User: What is the target, and where does the binder sit?

Target sequence: MTKSRSQLDTSSKQGRQRRRFTRHRTDLPLTVTVLRQDGYVRLQGRCHEVAEAGLGGVISTALVSGEVVSLEFSIPDVSRPLVLRAVVRHRASFVHGFEFIGLSPEQRECILTFARPLPLVP

Starting binder: QKVSKEEWEEIKRRIERIFKKLGDSKEDQEFRKLLIKHYERAVKNPRSFRTLEFLVEQVEKKLAAQ

Structure prediction before any mutation:
């Protein structure tokens, strides 16, 4: 259950009370792989926001809330791309919010280290 | 992270052309809201420019397919 109120967000809870993790502004190429009837389809996008538990991205094709996808993006100073499973939690046109599924401790640390110097999303 | 003056002027022209094509449908109103939101983000933080550019491209493609 992710509806907890954090003490950091109490005063701004109107549209943002569901944030449990600090979000950071970014801009990375993003590849989304999703299973369709004829196999996997690779879609292009850009990640514009990242947090410990998820990311926001503009994707070339609208996805359906609840879909499980694979997200791929490269973090500076890491030689291999990060490949993560995620669920589509919300969408407005081409703009999507993803929640990560089953991050390893190593993947979580990579994301946190990458995000730390990036600008905060209010 | 730097965005040239020419890139800014071109993205403004692209957004203006999009706005001239959009009507009053729910989908079109959503395109307007998202483009304004991402434009304002890119003004505040040039790091967001490439995401804006990609969003503009997707909206252009959608409109061209109609």
């Amino acid at each position: 259950m992710t509806k907890s109120r954090s003490q950091l967000d109490t005063s701004s809870k109107q549209g943002r009370q569901r944030r449990r993790f600090t979000r950071h502004r970014t801009d990375l190429p993003l590849t989304v792989t999703v299973l369709r009837q004829d196999g996997y389809v690779r879609l292009q996008g850009r990640c514009h926001e990242v947090a410990e538990a998820g990311l926001g991205g503009v994707i070339s094709t609208a996805l359906v809330s609840g879909e499980v996808v694979s997200l791929e993006f490269s973090i500076p100073d890491v030689s291999r791309p990060l490949v993560l499973r995620a669920v589509v939690r919300h969408r407005a046109s081409f703009v999507h919010g993803f929640e990560f599924i089953g991050l390893s401790p190593e993947q979580r640390e990579c994301i946190l280290t990458f995000a730390r110097p990036l600008p905060l999303v209010p | 992270q730097k965005v040239s003056k020419e890139e800014w002027e071109e993205i403004k022209r692209r957004i203006e052309r999009i706005f001239k094509k959009l009507g009053d449908s729910k989908e079109d109103q959503e395109f307007r809201k998202l483009l304004i939101k991402h434009y304002e983000r890119a003004v505040k933080n040039p790091r967001s420019f490439r995401t804006l550019e990609f969003l503009v491209e997707q909206v252009e493609k959608k409109l061209a397919a109609q």

Expert: The target is a PilZ domain-containing protein from Acidobacteriota. The binder, a 66-residue minibinder, lays its second and third helices across strands and loops that offer nonpolar residues, such as target V58, F94 and V95, alongside charged R25, D27 and R46. Every structure here is computed, and every gain, loss or lack of change is an estimate rather than a measurement. Each round is compared with the reference, the best design so far.

User: What does R to I at position 50 do?

Expert: Predicted affinity decreases sharply. In helix 3, the arginine lies against target D27 and R46, whereas the variant cannot be placed reliably. Isoleucine may be too short and nonpolar for these charged neighbours.

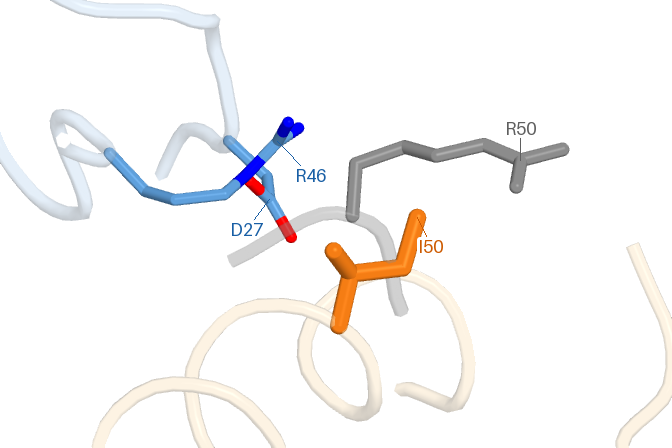
R to I at position 50 near target D27 and R46, with the old side chain gray, the new one orange and target residues blue. Throughout, dashed lines are the polar contacts of just the one model drawn; the text goes by what most predictions agree on, which may be fewer bonds.

User: And E to P at position 30?

Expert: The modelled interface deteriorates greatly. The glutamate touches target A92 and S93 from helix 2, and with proline no dependable binding arrangement emerges. Proline lacks a backbone NH and may distort the helix.

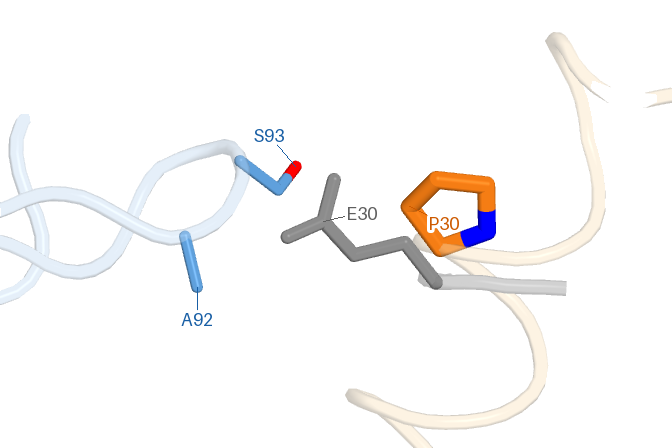
E to P at position 30, beside target A92 and S93.

User: How does F to E at position 54 fare?

Expert: It is predicted to bind far worse. The ring, on helix 3, covers target Q44, G45, R46, V58, I59 and S60. The variant's placement is uncertain, but glutamate probably sacrifices that broad cover and puts charge on a partly nonpolar surface.

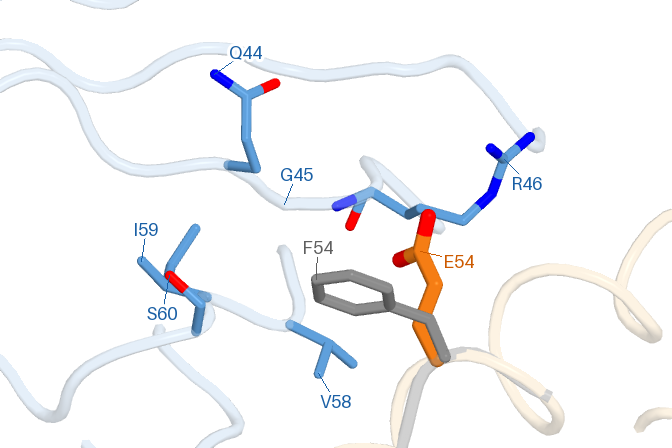
F to E at position 54, overlaid on the earlier pose, with target Q44, G45, R46, V58, I59 and S60.

User: What about S to N at position 48?

Expert: That brings a large predicted loss. This helix 3 serine only grazes target R25, and the variant finds no convincing position. So faint a contact does not explain the result.

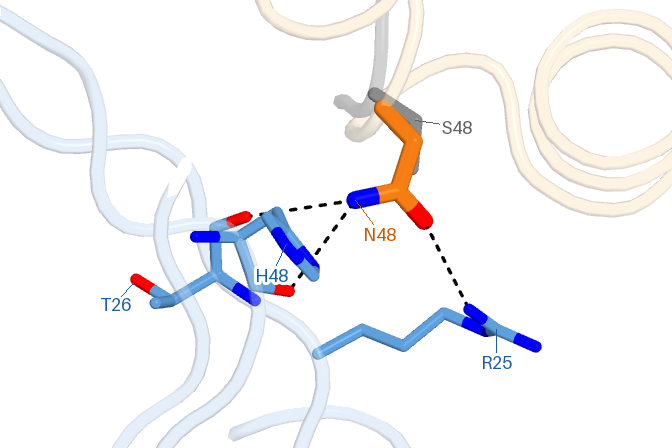
S to N at position 48, near target R25, T26 and H48.

User: What follows from Q to D at position 58?

Expert: Predicted affinity decreases steeply. The glutamine, in helix 3, rests against target S60 and F94, while the aspartate variant has no trustworthy placement. A charge next to the aromatic ring may be costly to shield from water.

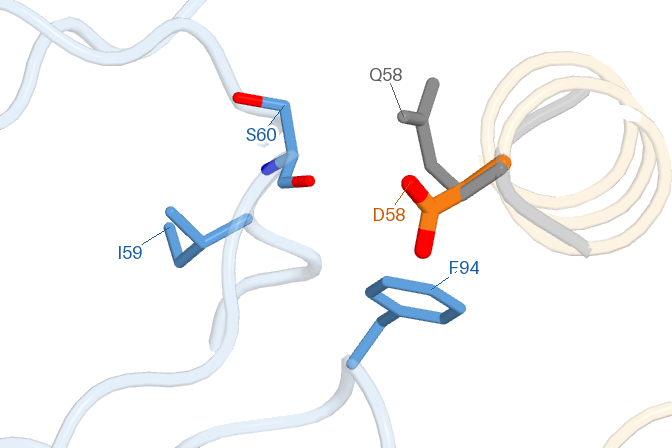
Q to D at position 58, overlaid on the earlier pose, with target I59, S60 and F94.

User: And L to F at position 34?

Expert: The design is predicted to bind much worse. Leucine reaches from helix 2 to target A92 and V95. How the variant sits is unresolved, though a rigid ring could be too bulky here.

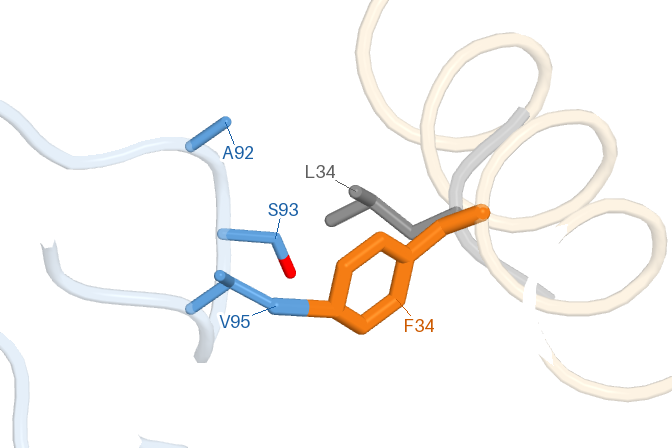
L to F at position 34, facing target A92, S93 and V95.

User: What does Q to E at position 58 give?

Expert: A predicted loss. Glutamate still meets target S60 and F94, but binder E30 and F31 lose contacts around target A92 and S93, despite new backbone hydrogen bonds from binder R50 and T51 to target D27. Again, charge seems ill suited here.

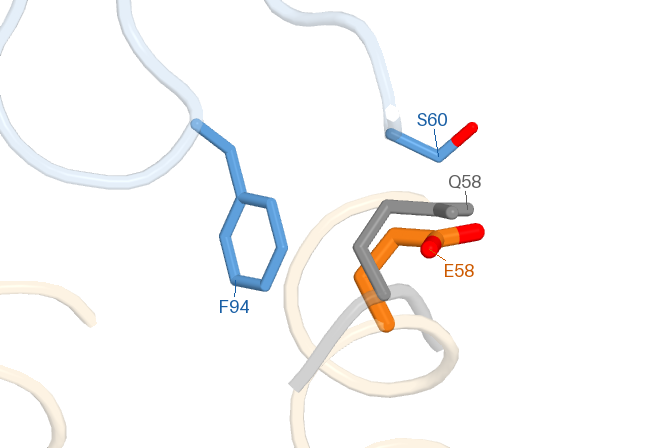
Q to E at position 58, with target S60 and F94.

User: How about R to K at position 41?

Expert: The modelled interface deteriorates severely, and the binder's location becomes unclear. This helix 2 arginine leans against target R25 despite their like charges. Arginines can stack their flat ends, which lysine cannot, and that may be the difference.

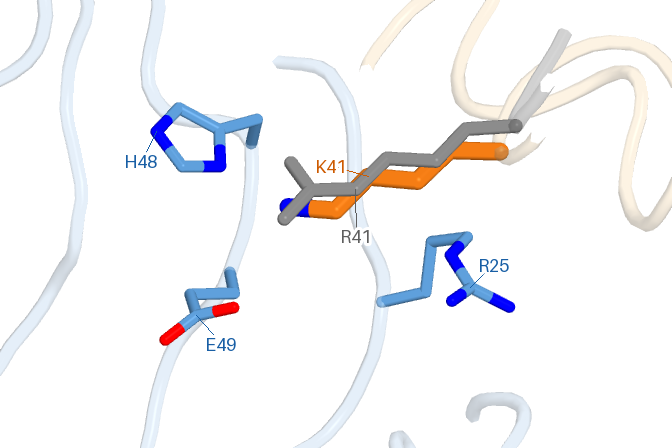
R to K at position 41, near target R25, H48 and E49.

User: And Q to A at position 58?

Expert: Predicted affinity decreases. Alanine touches target S60 and F94, as glutamine does, but its single methyl group presumably fills less of the space.

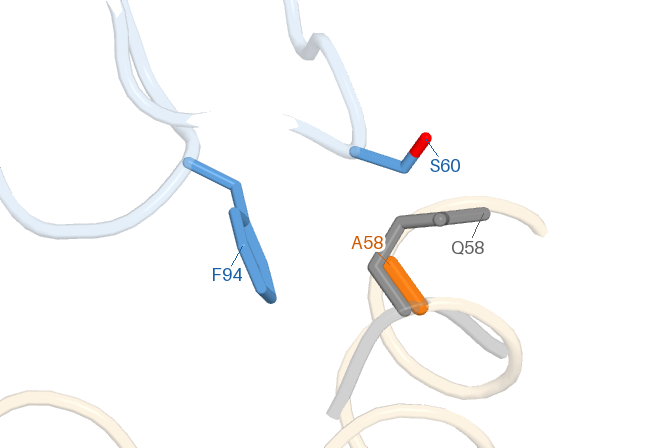
Q to A at position 58, with target S60 and F94.

User: What about Q to V at position 58?

Expert: Predicted affinity increases greatly, and this becomes the reference. The partners are still target S60 and F94. Elsewhere, binder R47 gains contact with target R25, while binder L55 and V59 come away from F94. Uncharged, nonpolar and larger than alanine, valine plausibly fits the ring best, although the contacts alone do not explain so large a change.

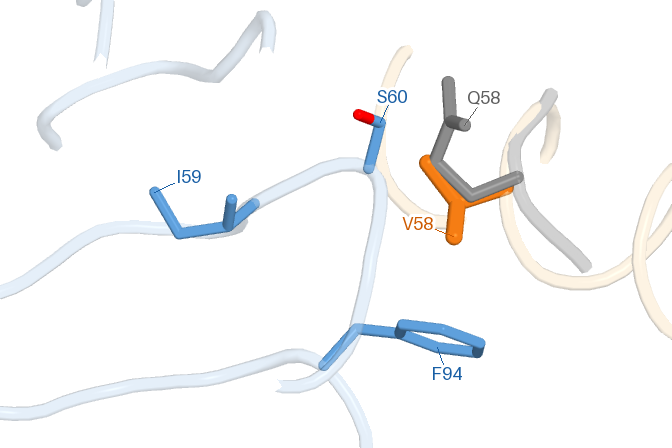
Q to V at position 58, with target I59, S60 and F94.

User: What happens with N to E at position 45?

Expert: The modelled interface improves, so the mutation is carried forward alongside the valine. In the loop between helices 2 and 3, asparagine merely brushes target P119, whereas glutamate forms a salt bridge with target R25. Its negative charge may also ease the repulsion between R25 and binder R41.

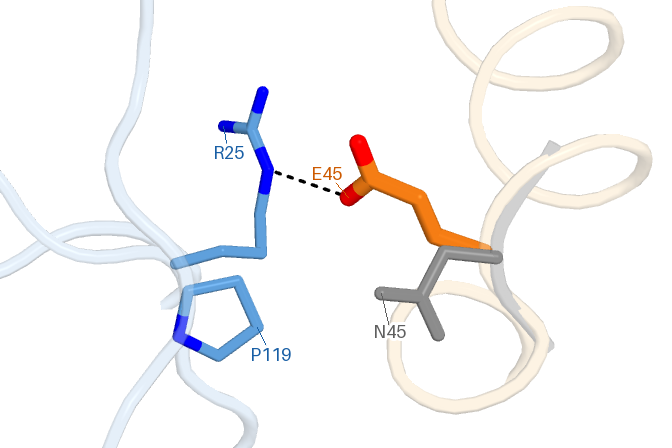
N to E at position 45, with target R25 and P119.

User: And F to D at position 31 together with L to N at position 34?

Expert: The pair is predicted to bind better, and both mutations join the reference. On helix 2, F31 lies against target S93 and F94; D31 keeps the F94 contact and hydrogen bonds to S93. Binder N34 retains leucine's contact with target V95 and bonds to the backbone of target A92.

Binder E30 also gains a hydrogen bond to the S93 backbone, and binder H38 and R41 engage target H48. This edge of the site seems to welcome polar partners, but neither mutation can be credited alone.

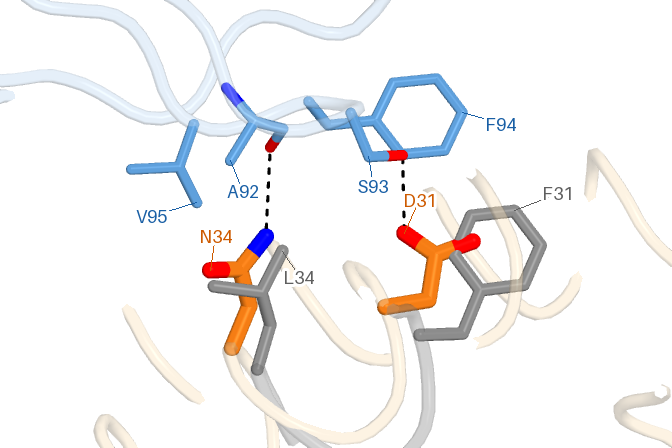
F to D at position 31 and L to N at position 34, with target A92, S93, F94 and V95.

User: What about T to S at position 51 with V to Q at position 58?

Expert: Together they give a predicted loss. In helix 3, serine keeps hydrogen bonding to target D27 but lacks threonine's contact with target H48. Glutamine still touches target S60 and F94. Binder E45 loses its salt bridge, while binder R41 gains one with target E49. Giving up valine is a likely contributor, given the earlier comparison, but serine's share is unknown.

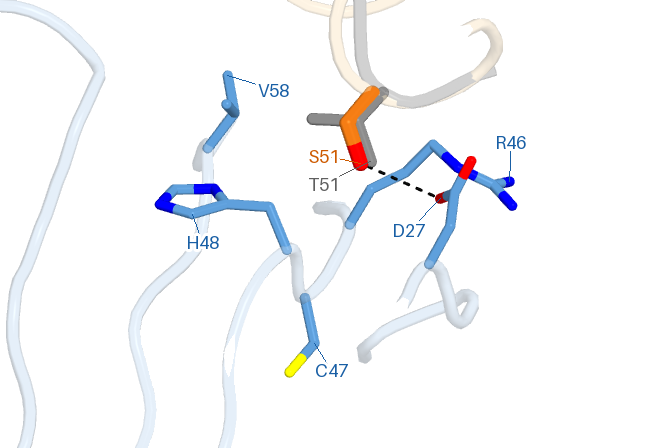
T to S at position 51, with target D27, R46, C47, H48 and V58.

User: How does F to V at position 54 compare?

Expert: Predicted affinity decreases. The ring spans target Q44, G45, R46, V58 and S60, but valine reaches only R46. The same exchange of salt bridges occurs as in the previous round. Together with the glutamate result, this suggests the patch needs a broad side chain, and being nonpolar is not enough.

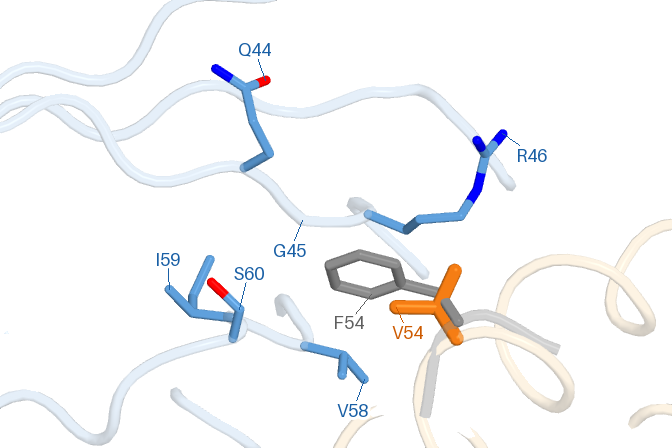
F to V at position 54, with target Q44, G45, R46, V58, I59 and S60.

User: And D to W at position 31?

Expert: The modelled interface deteriorates markedly. Tryptophan touches target F94 but loses aspartate's hydrogen bond to target S93, and binder H38 shifts from target H48 to V95. Both the missing bond and the added bulk could matter.

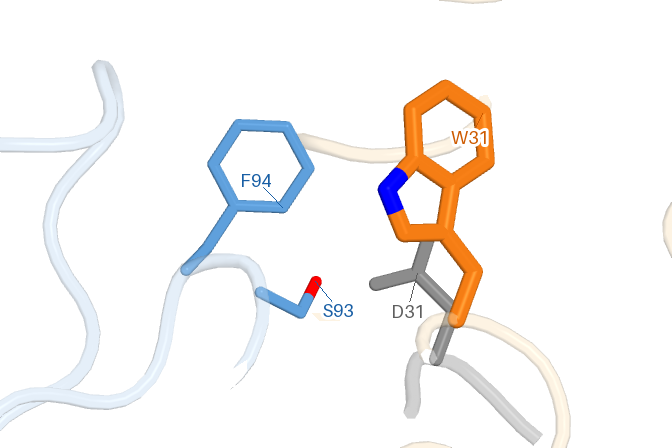
D to W at position 31, with target S93 and F94.

User: What of R to Y at position 50 with L to F at position 55?

Expert: This variant is predicted to bind worse. In the reference, binder R50 only skims target D27 and R46; Y50 makes a backbone hydrogen bond to D27. Binder L55, also in helix 3, touches target V58, and F55 adds target F94 and V95. These extra contacts do not explain the loss, and the two mutations' effects cannot be separated.

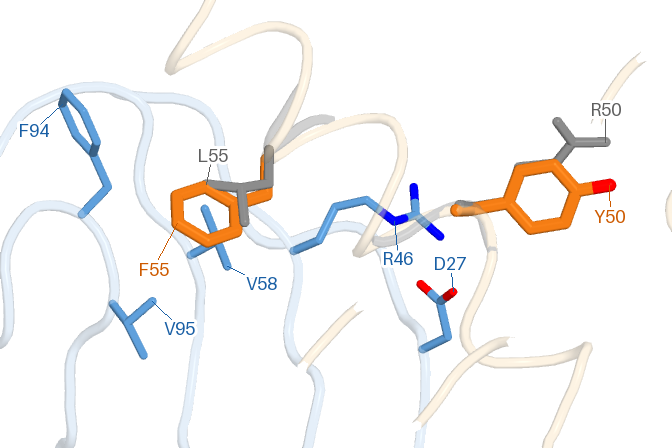
R to Y at position 50 and L to F at position 55, with target D27, R46, V58, F94 and V95.

User: Which design is best overall?

Expert: The one combining Q to V at position 58, N to E at position 45, F to D at position 31 and L to N at position 34. It is predicted to bind far better than the start, with a confidently modelled interface.

Final binder: QKVSKEEWEEIKRRIERIFKKLGDSKEDQEDRKNLIKHYERAVKEPRSFRTLEFLVEVVEKKLAAQ

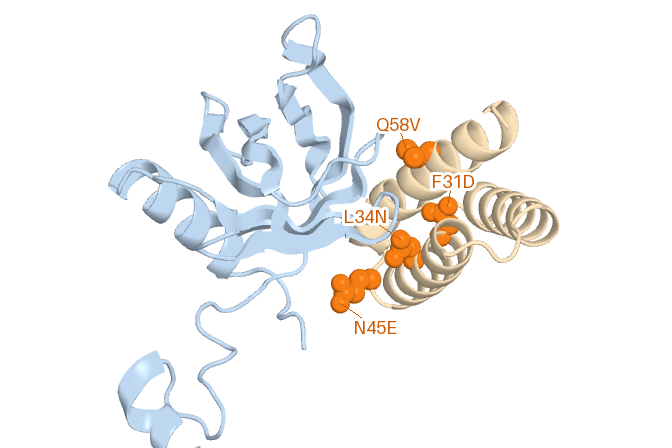
The whole final complex, with the target pale blue, the binder pale orange and side chains that differ from the start as orange spheres.

User: So what does this target want from a binder?

Expert: The predictions favor a nonpolar centre with polar partners around it. On helix 3, that means a broad ring at position 54 over the strand holding target Q44 to R46, and valine at position 58 against target S60 and F94. Binder L55, V59 and K62 extend that contact, while binder T51 hydrogen bonds to target D27.

On helix 2, they favor D31 and N34 as a pair, bonding alongside E30 to target A92 and S93. Near target R25 they favor an acid at binder position 45 and arginine at 41, which also bonds to target H48.

They disfavor acids at binder positions 54 and 58, shrinking 54 to valine or 58 to alanine, tryptophan at 31, phenylalanine at 34, proline at 30 and isoleucine at 50. Even the mild substitutions of lysine at 41 and asparagine at 48 bring large predicted losses in the starting design.